A minibinder for an HdeA/HdeB family protein from Desulfovibrio

The chemical problem at this site was to satisfy acidic side chains and small hydrophobic patches lying close together. The target, an HdeA/HdeB family protein from Desulfovibrio, presents glutamates beside alanine, valine and leucine, so a binder has to pair charges while covering nonpolar surface. All structures and outcomes here are computed predictions, and none was verified by experiment.

Target sequence: MKKLLLLCFLAFSLTGPALADEKIDPAAFICAELVALPTTPFEALQIDGYASAAIGNTVADPQIMALLLEQVYLACQTEPTEKVLTFWQEIRKTMPNTDESPWRADKTTCGDYSANEEDGSGFVIWLDGYNRQKSGKPASVLESDATLNAFLKSCADQPKTLLLDVLGKNAK

Starting binder, 76 residues: MSEEELKREKRRFRRKMLKKILKILMKNPELRKRLANNPKDVEDFVIDFHRQAFGVFDDPDEEIYEAVHKAIKLFR

At the start, the binder's first helix laid R15 and K19 against target E33, with R15 also reaching target E43, while L18 and L22 supplied hydrophobic contact. Its fourth helix covered target A32, V35, A36 and P80. A script chose the substitutions, and each round was compared with the parent, the best design up to then. Residues belong to the binder unless marked as the target's.

Round 1 tried R12H+R14E+K70P+A71G, which was far less likely to bind, by the model. No reliable pose emerged. In the parent, R12 had touched target D21, R14 target L37, and K70 target V35 and A36. Proline followed by glycine could have disrupted the fourth helix, and the lost positive charge may also have counted.

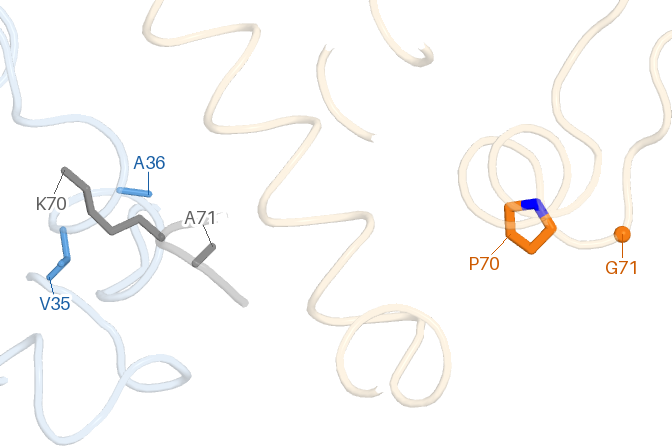
K70P+A71G overlaid on the parent's pose near target V35 and A36, with old side chains gray, new ones orange and target residues blue. These views use one predicted model apiece and draw its polar contacts as dashes; the text follows the consensus of the predictions, so the two can differ.

In round 2, R8K+L18F+L22N+L74F ranked far lower, also without a dependable pose. R8 had hydrogen-bonded to the backbone of target A18, and the three leucines had covered target residues including A32, V35 and L37. Bulky rings and a polar asparagine may have fitted that surface poorly, though their effects could not be separated.

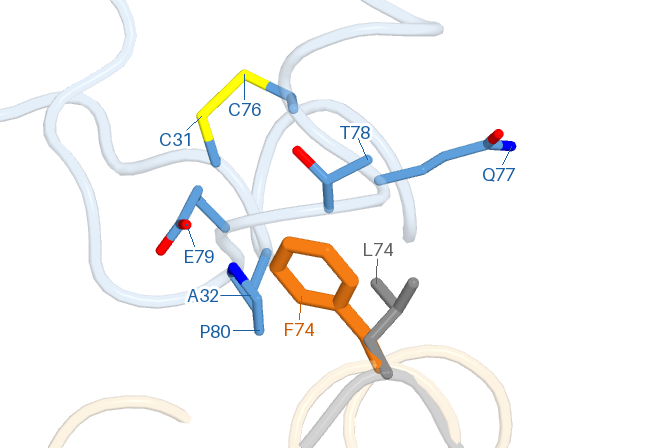
L74F overlaid on the parent's pose near target A32, Q77 and P80.

With F54M+D59E+K70R in round 3, the modelled interaction got stronger, and this became the parent. K70 had rested against target V35 and A36, whereas R70 stayed on A36 and hydrogen-bonded to its backbone. Arginine's guanidinium group suits an exposed carbonyl, making this a plausible but unisolated source of the gain. Positions 54 and 59 had no persistent target contact before or after.

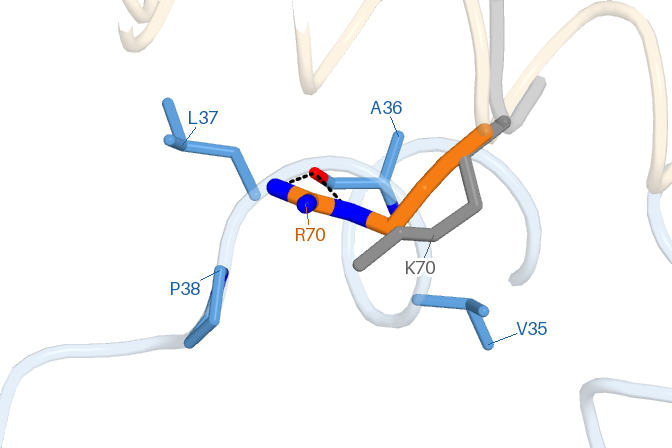
K70R beside target V35, A36, L37 and P38.

Round 4 introduced H50Q+E62P+A67V+L74A, which ranked higher and was carried forward. The smaller A74 kept target A32 and V35 but gave up Q77 and P80. V67 lost alanine's contact with target A36, and positions 50 and 62 stayed off the interface. Meanwhile R11 gained target L37, and R15 recovered a salt bridge to target E33 that had lapsed in round 3. Less bulk at 74 may have let the first helix settle better.

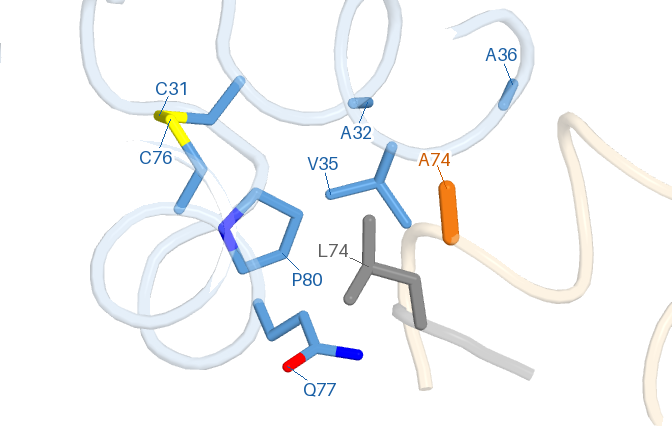
L74A near target A32, V35, Q77 and P80.

R11Y+L18I, in round 5, was predicted to diminish binding sharply. R11 had lain along target L37 and T40, hydrogen-bonded to the backbone of target P38 and formed a salt bridge with target E43. Neutral tyrosine kept none of this. The branched I18 held target L37 but lost E33 and A36, and as the pose moved, R15 lost its bridge to target E33.

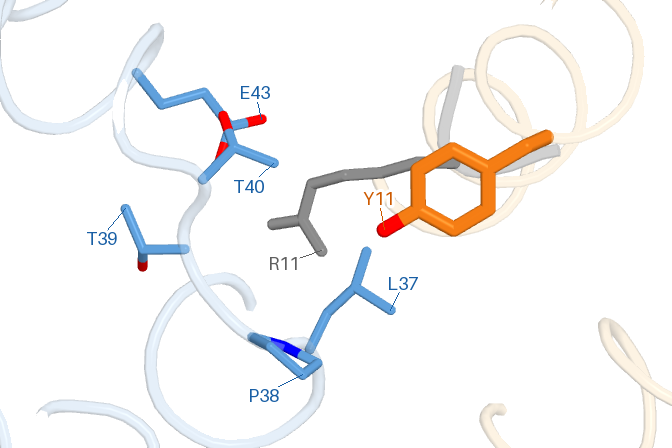
R11Y near target L37, P38, T40 and E43.

Round 6 brought R8Y+L22F+R70Q and a much weaker modelled interaction. Y8 gained a hydrogen bond to target E22, and F22 extended leucine's coverage to target A36. However, the shorter Q70 only grazed target A36 and lost the backbone hydrogen bond, while R15's bridge to target E33 disappeared. The new contacts apparently did not make up for these losses.

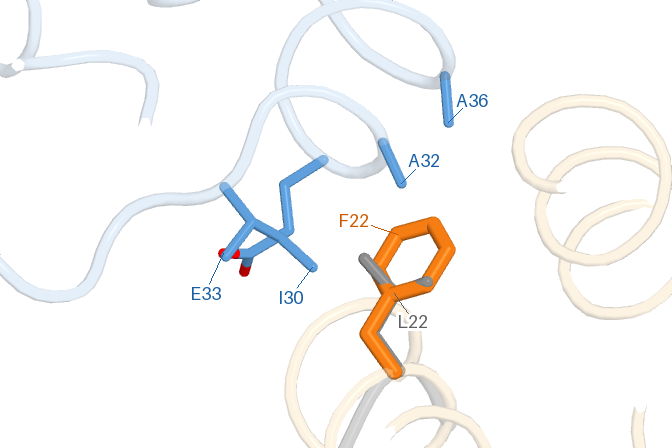
L22F near target A32, E33 and A36, with the parent overlaid on the new pose.

For round 7, R11F+F75Y ranked far below the parent. Y75 added a hydrogen bond to the backbone of target C76, but F11 merely brushed target T40 and could not replace arginine's polar bonds. The pose shifted, and R15 again lost its bridge to target E33. The resemblance to round 5 suggested that R11 helped hold the first helix in place.

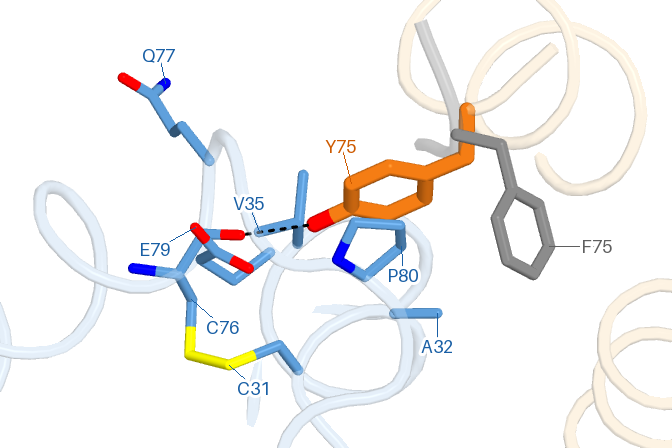
F75Y near target A32, V35, C76 and P80.

R11Y+R15Y+L18F+F75S made the round 8 design much less likely to bind, by the model, and no trustworthy pose was found. Both arginines that had paired with target E43 were gone, along with L18's fit against target A36 and L37 and F75's cover of target P80. The lost charge pairing was a likely contributor.

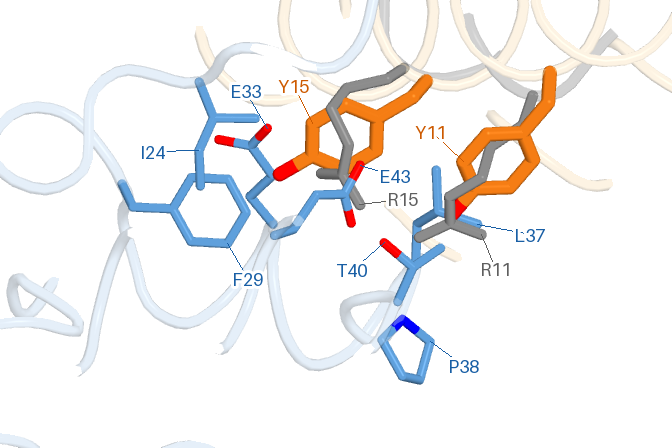
R15Y+R11Y overlaid on the parent's pose near target E33, L37 and E43.

Round 9 tested R15G+L18M, and predicted binding fell steeply, leaving the pose uncertain. R15 had bridged target E33 and E43, lain against target F29 and L37, and bonded to the latter's backbone. Glycine offers no side chain and favors helices poorly, so it was a likelier cause than the milder change to methionine.

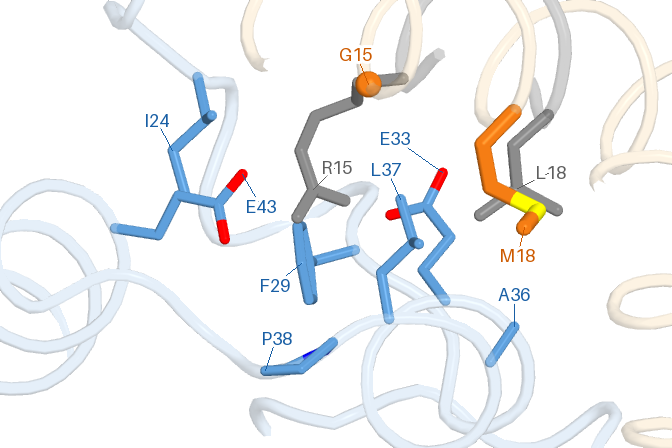
R15G+L18M on the parent's pose near target F29, E33, L37 and E43.

In round 10, R8L+R14M was predicted to boost binding and became the parent. Both arginines had been marginal at the interface. L8 made no lasting contact, and M14 only skimmed target L37. The pose shifted, bringing R12 and R15 against target E22, though R12 lost a salt bridge to target D21 and approached the like charge of target K23. Thinning the helix's crowded positive charge may have helped, but the contacts gave no clear explanation.

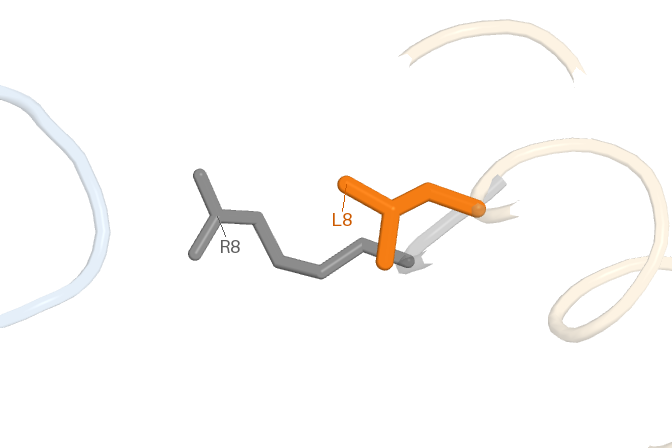
R8L, with the parent overlaid on the new pose and no target residue close enough to draw.

Round 11, D48I+F49Y+Q52E+V67T, ranked lower. I48 newly reached target L7 and L10, Y49 grazed target L10, and E52 made no contact. T67 sat on target A36, as V67 had come to do in this parent. The pose moved and K19 lost a hydrogen bond to the backbone of target A20, which may have outweighed the added hydrophobic contact.

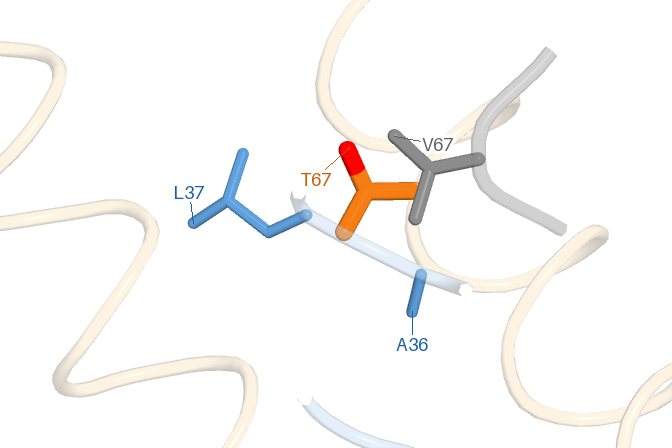
V67T beside target A36 and L37.

With R11N+K19E+F49I+A53F in round 12, the modelled interaction became far weaker and no pose was reliable. Asparagine is too short and neutral to replace R11 at target E43. K19 had bonded to the backbone of target A20 and K23 while touching target D21 and E33, so glutamate there probably met repulsion. Positions 49 and 53 had been off the interface.

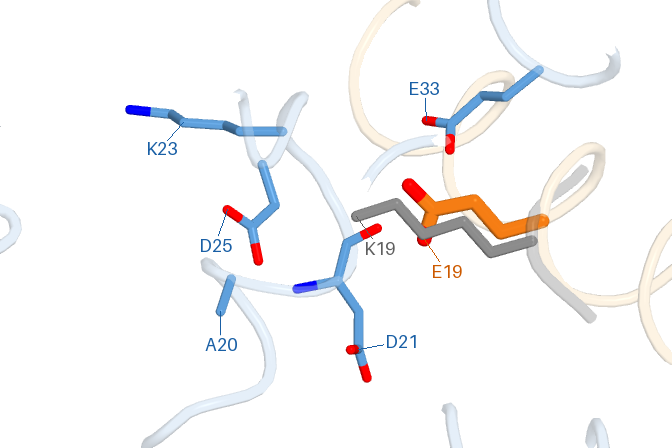
K19E overlaid on the parent's pose near target A20, D21, K23 and E33.

Round 13 combined R11N+M14T+L18E+R70M, ranked far lower and yielded no convincing pose. It removed the arginines bonded to target E43, P38 and A36, and put an acid where L18 had touched target E33 and L37. Any of these could have hurt, while M14 had little contact to lose.

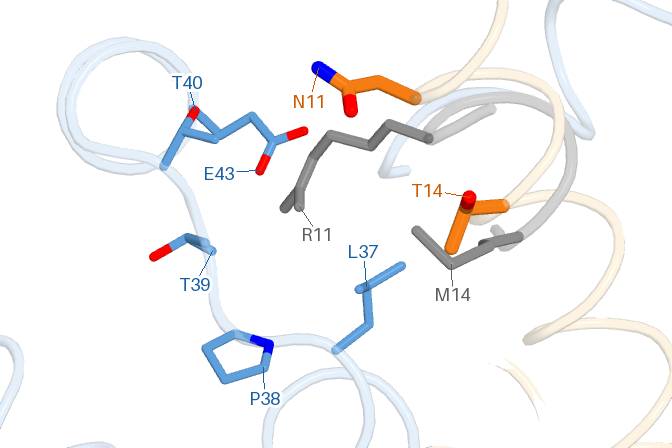
R11N+M14T on the parent's pose near target L37, P38, T40 and E43.

R70I+F75L was predicted to diminish binding greatly in round 14. I70 still touched target A36, but its side chain could not hydrogen-bond to the backbone. L75 retained target A32 while losing phenylalanine's reach to target P80 and T81. The pose shifted, drawing R15 away from target E22 and K23.

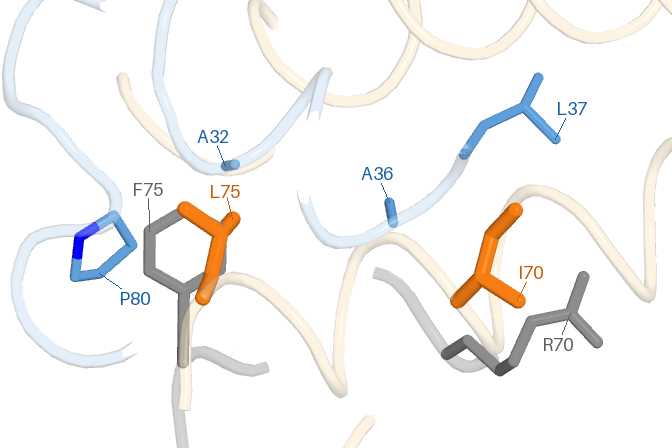
F75L+R70I near target A32, A36 and P80, with the parent overlaid on the new pose.

Round 15 tried L8E+F75L, which was more likely to bind, by the model, and was adopted. E8, like L8, had no persistent target contact, and L75 again kept only target A32. F57 gained target L5, and R12 no longer sat close to the like charge of target K23. Since F75L was tolerated here, R70I was the likelier liability in round 14, although E8 may have compensated, perhaps by pairing with basic residues in its own helix.

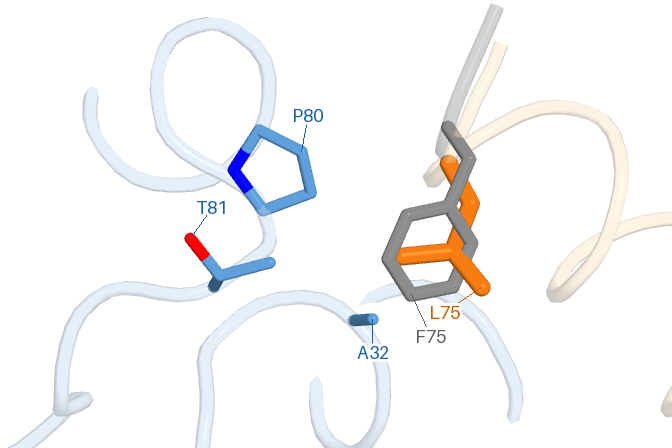
F75L near target A32, P80 and T81, with the parent overlaid on the new pose.

In round 16, R12F+R70M left the modelled interaction much weaker. F12 kept target E22 but lost A18, and M70 touched target A36 without the hydrogen bond. In the shifted pose, R15 lost its bridge to target E33 and L18 left target L37. This again fitted a need for R70, though it was never replaced alone.

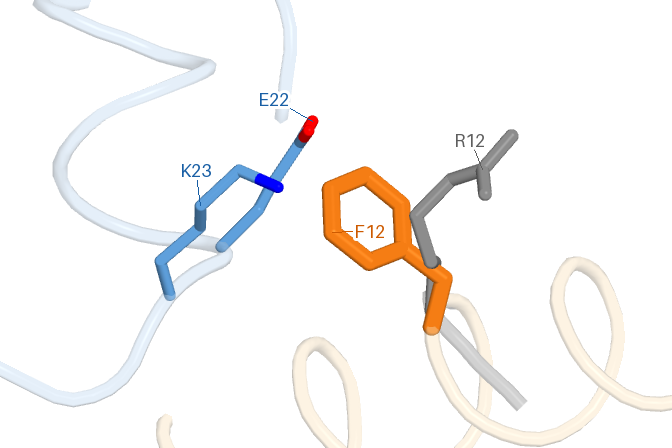
R12F near target E22 and K23, with the parent overlaid on the new pose.

F13K+D58G ranked about level with the parent in round 17 and was not kept. K13 lost phenylalanine's contact with target F9, and position 58 remained off the interface. The pose moved, and M54 and F57 came away from target L5 while V67 gained target L37. These hydrophobic contacts near the target's N-terminus therefore seemed dispensable or replaceable.

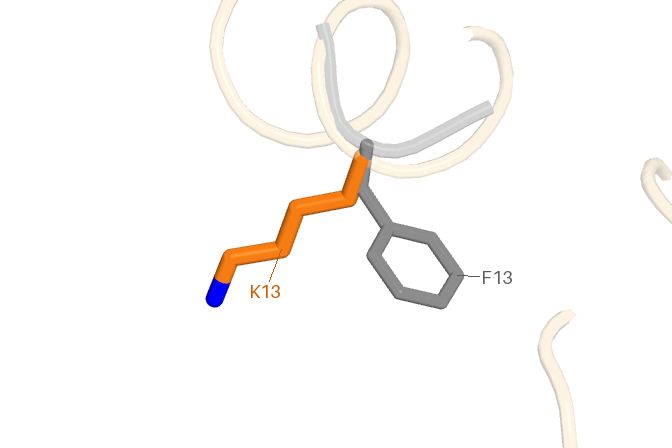
F13K, with the parent overlaid on the new pose and no target residue near enough to show.

Round 18 made M1F+E9Q+K16R+A74V, and the design ranked far lower. M1 and E9 had touched target L10, and K16 target D21 and E22, but none of their replacements held a contact. V74 added target A36 to A32 and V35, yet the pose shifted and R15 left target E22 and K23. Extra bulk at 74 or the loss of K16's contacts may have contributed.

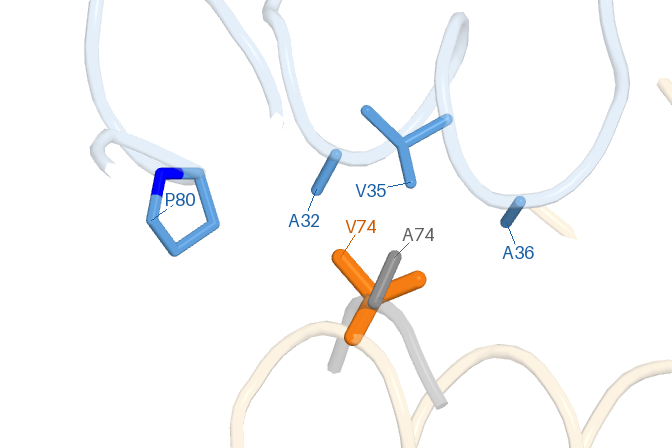
A74V near target A32, V35, A36 and P80.

The best design overall came from round 15. It ranked far above the start, had a confidently predicted interface, and carried R8E+R14M+H50Q+F54M+D59E+E62P+A67V+K70R+L74A+F75L.

Final binder: MSEEELKEEKRRFMRKMLKKILKILMKNPELRKRLANNPKDVEDFVIDFQRQAMGVFDEPDPEIYEVVHRAIKALR

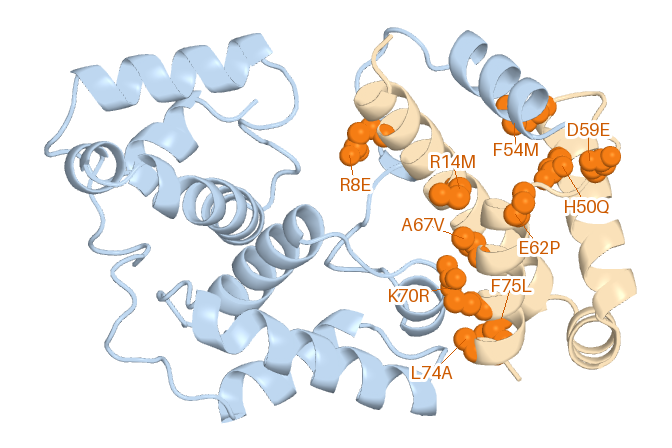
The final complex, with the target pale blue, the binder pale orange and side chains that differ from the start as orange spheres.

For this target, the predictions favor long, basic side chains at the core of the interface: R11 for target E43 and the P38 backbone, R15 for target E33 and E43, and K19 for the backbone of target A20 and K23. Arginine at 70 is favored for its hydrogen bond to the backbone of target A36. Beside these, leucines at 18 and 22 cover target A32, E33, A36 and L37, with alanine at 74 and leucine at 75 sufficient around target A32. Positions 8 and 14 need no positive charge, and contacts near the target's N-terminus appear secondary.

The predictions argue against aromatic or short replacements for R11 and R15, acids at 18 or 19, side chains at 70 that lose the backbone bond, and proline or glycine within the contacting helices. Because every round changed several residues, these preferences are inferences, best supported at 11, 15 and 70. Added contacts elsewhere did not rescue designs that gave up those polar anchors.